Mutating a minibinder against Exosporium protein C

Our target is Exosporium protein C, with this sequence: MVRILDKSAVQSLSRFNPAKSFTIRRSPQKSGIATIAIRIPVNSQPNRVDLIASVGVRGVKGIGQVRFRVFRGNTEIFNTQQGIESTGSEQNYIVTFQAEDRNVKAGTHSYTVTAENRTANTRVDVVGPISFSGLAVKTRN

We start from this minibinder: DIKEEAAKELAKYLKGGDEEMSEIKFILQPAPNEEMVKQSLKVIKKILEDIKKPSKREKKILEIVKKYLKILEEQ

Predicted complex (target, then binder):
Amino acid sequence: MVRILDKSAVQSLSRFNPAKSFTIRRSPQKSGIATIAIRIPVNSQPNRVDLIASVGVRGVKGIGQVRFRVFRGNTEIFNTQQGIESTGSEQNYIVTFQAEDRNVKAGTHSYTVTAENRTANTRVDVVGPISFSGLAVKTRN
Amino acid sequence: DIKEEAAKELAKYLKGGDEEMSEIKFILQPAPNEEMVKQSLKVIKKILEDIKKPSKREKKILEIVKKYLKILEEQ
């Protein structure tokens, strides 16, 4: 039987909102996108943390190759990459991904989504929405 | 502004290379809006409040985090 250990969620931007946009930094600098806390009680092994993120982005110049990463504390547990066009009707994207972390130690852990633009002479902005959630469960013995 | 003030005040206590402070520094990466800063501070608060016997340094960081959360939530 699967038991819920903790759930955390954030919507720092709840909708498409270019007025509150920001530019994704050029690698190796990273832009922080969202962070949550998940608490794992003692004696909660084995466990799994299921993570879901959605990030609304807009291509402003060129084709930006954006690397999204998920960290537990300082440890990268997931990454992906998305090419973002900047041509008129093709410039707005919702990038959605799921990550899974397993057998996390007891304690309170941060999970953080970051983005970085890997291409010179391009620009990609986060324009919303931003949502990020984590669900920690104790898996069957 | 409030996010710059919070970052400056916290920086005094985030020197050193221990793993816990490294995570706090990572979570505090500059975010462009106050809502993101607020959420980062909430996460740090939860981490620090989970410490059973916090050090003087950890207690001070928590105090500063609570101060700026109160300010940000009143806007």

Every structure and every effect on binding described here is a computational prediction, not a measurement.

Introduced into the starting binder, S40H is a large setback for predicted binding. Ser40, on the binder's third helix, only grazes the target's Thr35, and with histidine there the model finds no convincing way to dock the two proteins. Probably there is too little room beside that target strand for a ring. The starting design remains the current lead.

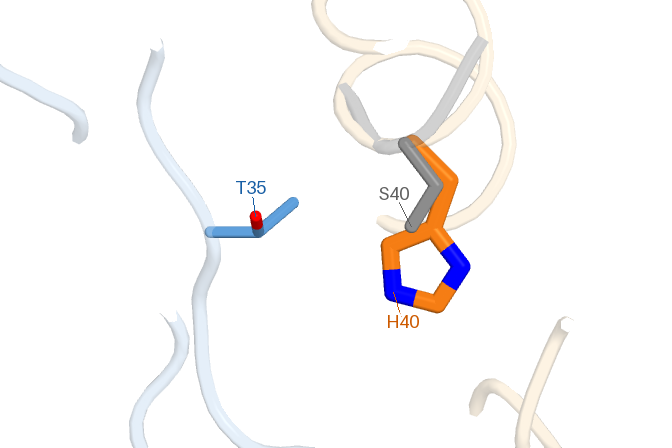
S40H near the target's Thr35, with the variant overlaid on the earlier pose, the old side chain in gray, the new one in orange and the target in blue. In every panel, a dashed line is a polar contact in that particular model; only those that persist from model to model count as bonds in the text.

The E23Y variant is predicted to gain affinity. Glu23, on the binder's second helix, lies against the target's Gly73 and hydrogen-bonds to its Ser110. Tyrosine gives up that bonding but stays on Gly73, where the lack of a side chain may offer a flat ring a good resting place. Elsewhere, the binder's Pro30 gains a backbone hydrogen bond to the target's Gly32, while its Phe26 leaves the target's Thr112, so the benefit may partly reflect a resettling of the interface. We carry E23Y forward.

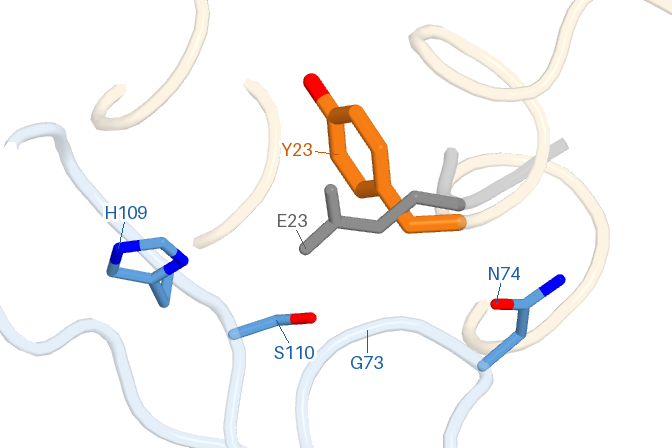
E23Y with the target's Gly73, Asn74, His109 and Ser110.

Carrying P32V, the binder is expected to bind about as well as the current lead. Pro32, in the loop between the binder's second and third helices, touches the target's Phe22 and Gly32. Valine keeps Phe22 and trades Gly32 for Ser31. Either small nonpolar residue seems to serve here, and we stay with proline.

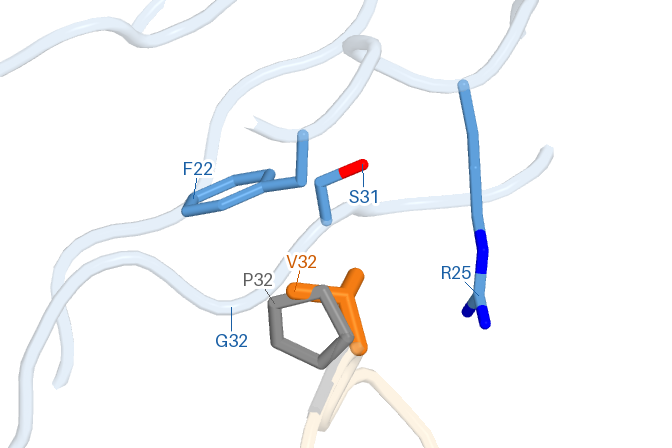
P32V with the target's Phe22, Arg25, Ser31 and Gly32.

For M36A, the model reports severely impaired binding. Met36, on the binder's third helix, rests against Ile33 and Ala34 of a target strand, and the alanine variant has no reliable docked arrangement. A lone methyl group presumably cannot reach across to this nonpolar patch.

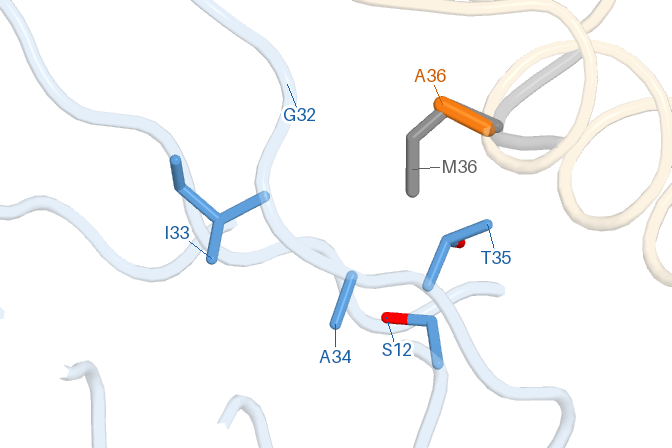
M36A overlaid on the earlier pose, with the target's Ser12 and Gly32 through Thr35.

Introduced into the current lead, Y23L is a major setback for predicted binding. The binder's Tyr23 lies on the target's Gly73, whereas leucine ends up brushing the target's Val2 and Ile4 in a shifted complex. The hydrogen bond from the binder's Ser22 to the target's Asn74 goes too. Since both glutamate and tyrosine hold the original placement, a flat or polar end may suit this spot better than a branched, greasy one.

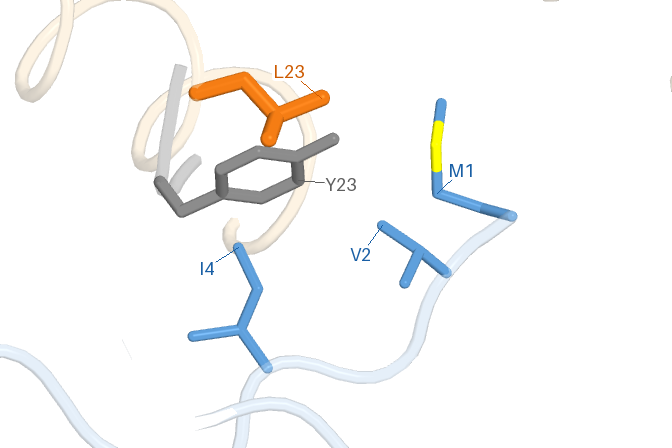
Y23L with the target's Met1, Val2 and Ile4, the old binder overlaid on the new pose.

The V43Y variant loses a great deal of predicted affinity. Val43, on the binder's third helix, nestles among Thr35, Ile36 and Ala37 on one target strand and Ser110 on another. With tyrosine, the model cannot place the binder with any confidence. The likely trouble is size, since a site that fits closely around valine would have to open up for an aromatic ring.

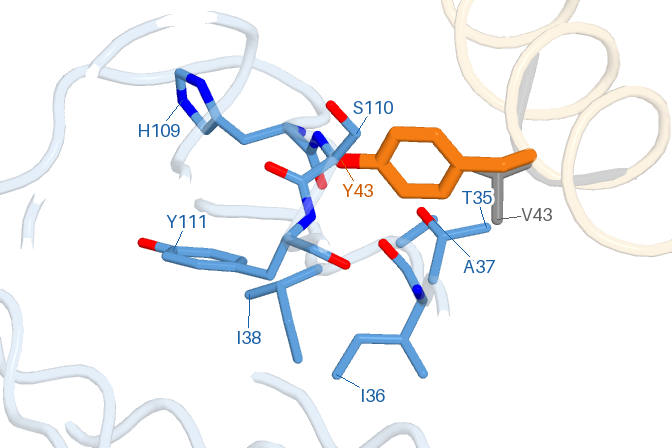
V43Y overlaid on the earlier pose, with the target's Thr35 through Ile38 and His109 through Tyr111.

Carrying K46N, the binder is predicted to bind far worse than the current lead. Lys46, one turn further along the binder's third helix, leans on the target's Ala37, and the asparagine variant yields no dependable complex. That modest contact hardly explains so large an effect. Asparagine is shorter, uncharged and less comfortable in a helix, and any of those could matter.

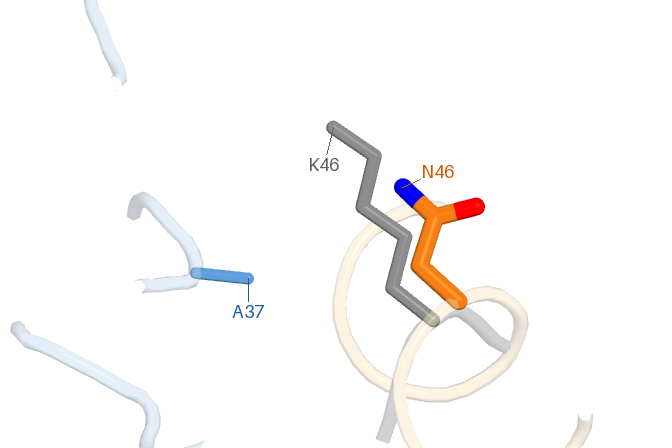
K46N overlaid on the earlier pose, beside the target's Ala37.

The model's verdict on I47N is strongly impaired binding. Ile47, also on the binder's third helix, covers the target's Thr108 and Ser110. Asparagine reaches only Thr108, and the binder's Met36 also loses touch with the target's Ala34. Serine and threonine are polar, yet this surface seems to prefer a nonpolar cover, perhaps because an amide placed here sheds water without finding a hydrogen-bond partner.

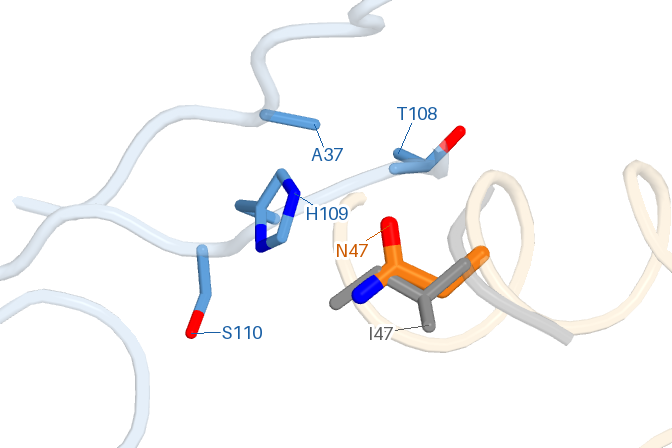
I47N with the target's Ala37, Thr108, His109 and Ser110.

Introduced into the current lead, M36L is a roughly neutral change for predicted binding. The binder's methionine touches the target's Ile33 and Ala34, and leucine keeps only Ile33. Set beside the alanine result, this suggests that what counts is enough nonpolar bulk to reach Ile33, with no special need for sulfur. Methionine stays.

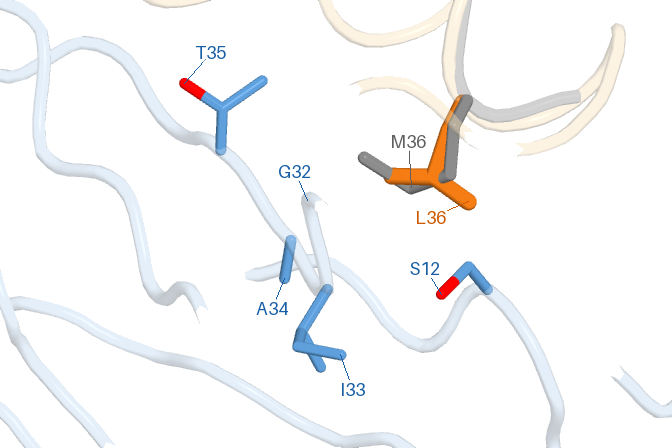
M36L with the target's Ser12 and Gly32 through Thr35.

The V43S variant is predicted to lose much of its affinity. Serine faces the same target residues as the binder's valine, Thr35 through Ala37 and Ser110, but only skims them. The binder's Tyr23 also comes off the target's Gly73, and new contacts elsewhere do not compensate. So we have now seen both a larger and a smaller residue fare badly, which points to a snug site suited to a compact nonpolar side chain.

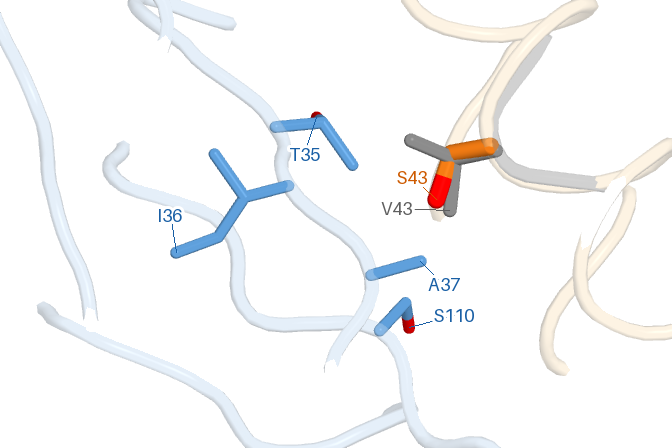
V43S with the target's Thr35, Ile36, Ala37 and Ser110.

Carrying M36T, the binder is expected to bind much worse than the current lead. With threonine in place of the binder's methionine, which lies over the target's Ile33 and Ala34, no trustworthy docking emerges. Threonine is short and partly polar, so this fits our reading of alanine and leucine: the position appears to need nonpolar reach.

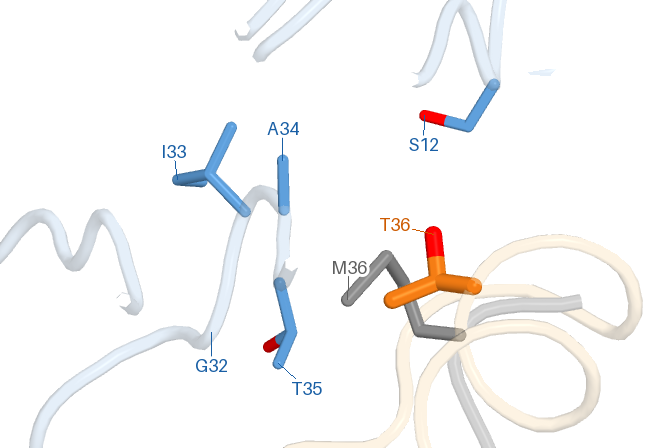
M36T overlaid on the earlier pose, with the target's Ser12 and Gly32 through Thr35.

For F26M, the prediction is heavily impaired binding. Phe26, on the binder's second helix, contacts the target's Lys30, Phe71 and Asn74. Methionine retains only Phe71, the binder shifts, and its Pro30, Pro32 and Met36 each lose a contact along the target strand from Ser31 to Ala34. A broad, rigid ring may brace this side of the interface in a way that a flexible chain cannot.

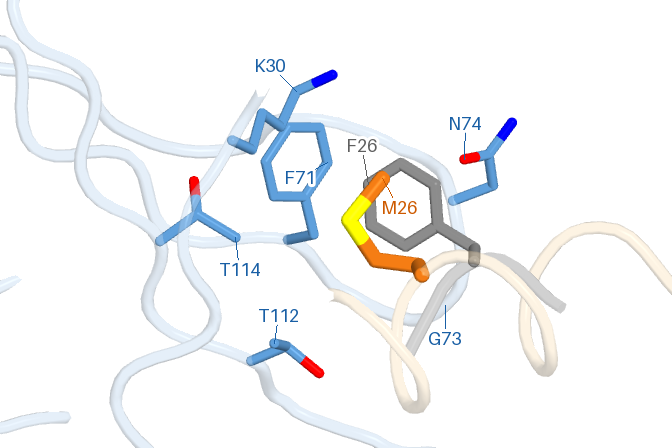
F26M with the target's Lys30, Phe71, Asn74 and their neighbors.

Introduced into the current lead, D50E is a setback for predicted binding. Asp50, on the binder's third helix, forms a salt bridge with the target's Arg39 and also sits against its Thr108, hydrogen-bonding to both side chain and backbone. Glutamate preserves the salt bridge but loses Thr108 altogether. Charge alone is apparently not enough, and the extra methylene probably carries the carboxylate past its hydrogen-bond partners.

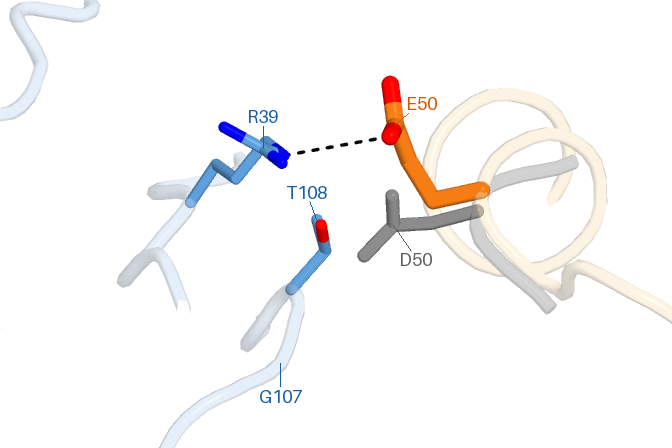
D50E with the target's Arg39, Gly107 and Thr108.

The F26L variant loses predicted affinity, though less drastically than F26M. Like methionine, leucine at this binder position keeps the target's Phe71 and lets go of Lys30 and Asn74. Several contacts with the target's Gly32 and Ala34 also lapse, while the binder's Met36 picks up the target's Phe22. Both substitutes are hydrophobic, so the advantage of phenylalanine likely lies in its aromatic ring.

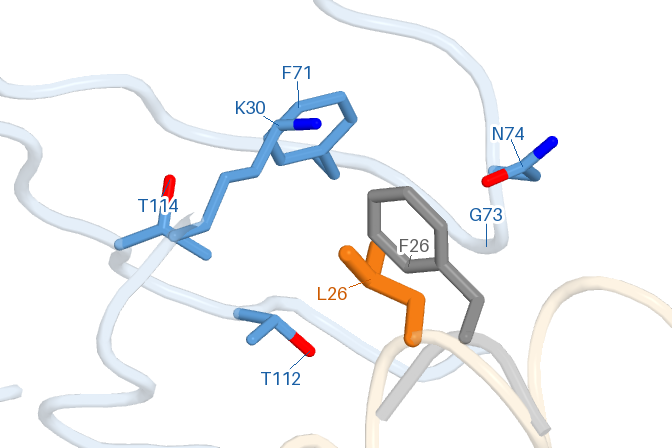
F26L with the target's Lys30, Phe71, Asn74 and their neighbors.

Carrying A31K, the binder is predicted to bind far more weakly than the current lead. Ala31, in the loop after the binder's second helix, has no consistent contact with the target. Lysine finds a hydrogen bond to the backbone of the target's Lys7, but in a displaced complex where the binder's Tyr23 and Phe26 have left the target's Gly73, Phe71 and Asn74. The contacts do not tell us what drives the move, but they do show that a new bond can come at the cost of established ones.

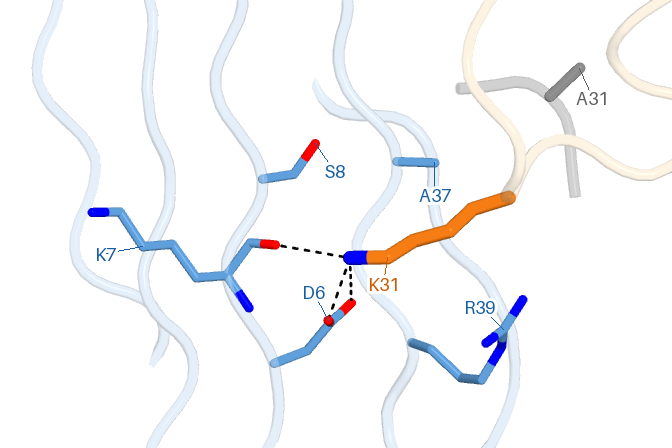
A31K with the target's Asp6, Lys7, Ser8, Ala37 and Arg39, the old binder overlaid on the new pose.

With Q39N, the model reports greatly impaired binding. Gln39, on the binder's third helix, hydrogen-bonds to the backbone of the target's Thr35 while lying against Val10, Ala34 and Thr35. Asparagine keeps the hydrogen bond but loses that close fit. Glutamine's length thus seems to matter, letting it fill the space and make the bond at once.

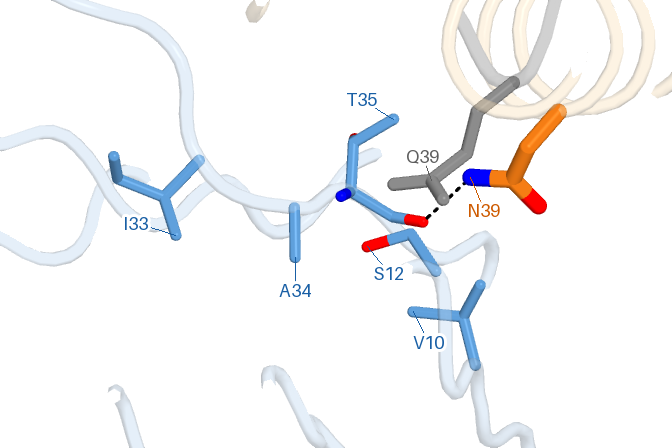
Q39N with the target's Val10, Ser12, Ile33, Ala34 and Thr35.

Introduced into the current lead, P30V is an improvement for predicted binding. Pro30, at the end of the binder's second helix, touches the target's Lys30, Ser31 and Gly32 and shares a backbone hydrogen bond with Gly32. Valine keeps all of this except Ser31, and further away the binder's Ile47 gains the target's His109. These small changes do not clearly explain the gain. Perhaps valine, without proline's ring constraint, lets the helix end sit more comfortably. We carry P30V forward alongside E23Y.

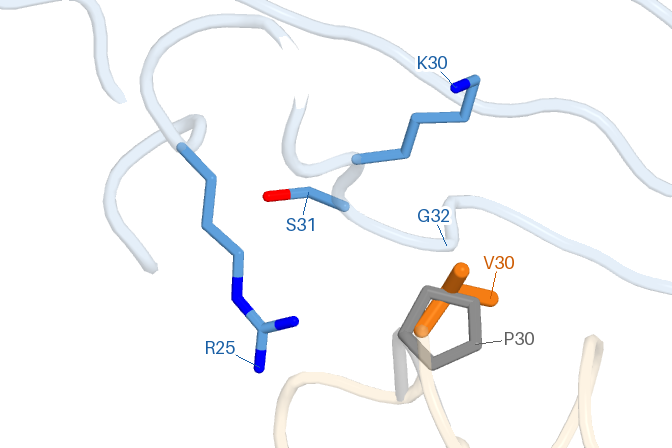
P30V with the target's Arg25, Lys30, Ser31 and Gly32.

The K46R variant more or less keeps its predicted affinity. Like the binder's lysine, arginine leans on the target's Ala37, and it adds a hydrogen bond to that residue's backbone and a salt bridge to the target's Asp6. However, the bridge between the binder's Asp50 and the target's Arg39 disappears, so gains and losses may cancel. Both long, basic residues work where asparagine does not, and we keep lysine.

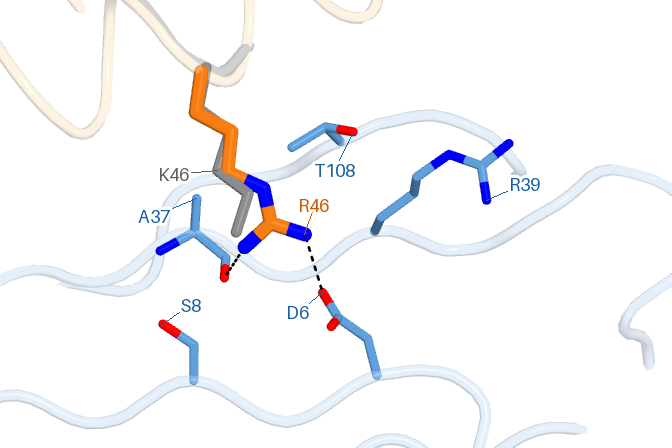
K46R with the target's Asp6, Ser8, Ala37, Arg39 and Thr108.

Carrying Q29E, the binder is expected to bind much like the current lead. Gln29, on the binder's second helix, hydrogen-bonds through its backbone to the target's Arg25. You might expect glutamate to pair with that arginine, but it makes only glancing contact, and the binder's Asp50 again loses its bridge to the target's Arg39. A nearby opposite charge does not guarantee a salt bridge, and glutamine stays.

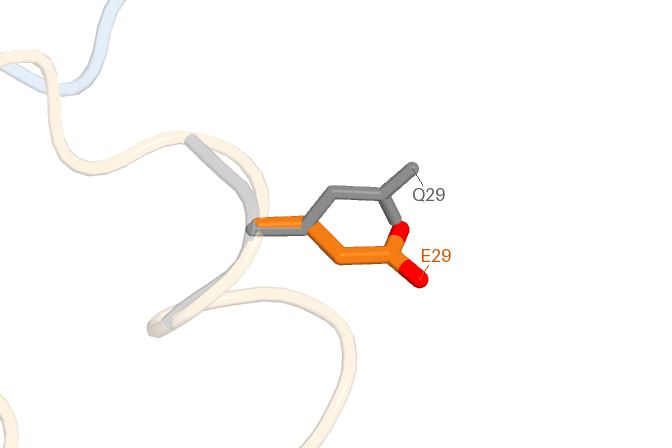
Q29E, with no target residue close enough to be drawn.

That leaves the design carrying E23Y and P30V as the best overall, predicted to bind far better than the start and with a confidently modelled interface. Here is its sequence: DIKEEAAKELAKYLKGGDEEMSYIKFILQVAPNEEMVKQSLKVIKKILEDIKKPSKREKKILEIVKKYLKILEEQ

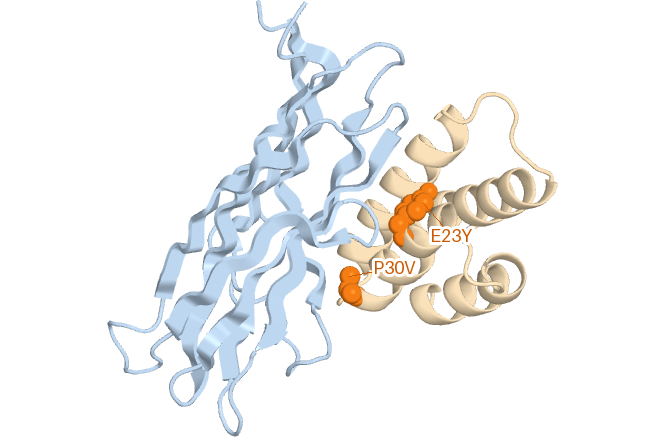
The whole final complex, with the target in pale blue, the binder in pale orange and the side chains changed by E23Y and P30V as orange spheres.

So what does this target want? The predictions favor a helix laid along its strands, with closely fitted side chains. At binder position 36, that means methionine or leucine reaching the target's Ile33. At 39, it means glutamine, long enough to touch the target's Val10 while bonding to the Thr35 backbone. Position 43 prefers compact valine against the target's Thr35 through Ala37, and 47 prefers nonpolar isoleucine over its Thr108 and Ser110. Position 46 takes lysine or arginine beside the target's Ala37, and 50 does best with aspartate, which engages the target's Thr108 as well as Arg39.

On the binder's second helix, the predictions favor tyrosine at 23 over the target's Gly73, phenylalanine at 26 against its Phe71 and Asn74, and valine at 30, with a backbone hydrogen bond to its Gly32. Binder positions 29 and 32 each tolerate the similarly sized replacement tried.

What the predictions disfavor is large rings at binder positions 40 and 43, shorter or more polar replacements at 36, 39, 43, 46 and 47, a longer acid at 50, aliphatic substitutes for the rings at 23 and 26, and lysine at 31. Throughout, the modelled fit of a side chain appears to be a better guide than the chance of adding a hydrogen bond or salt bridge.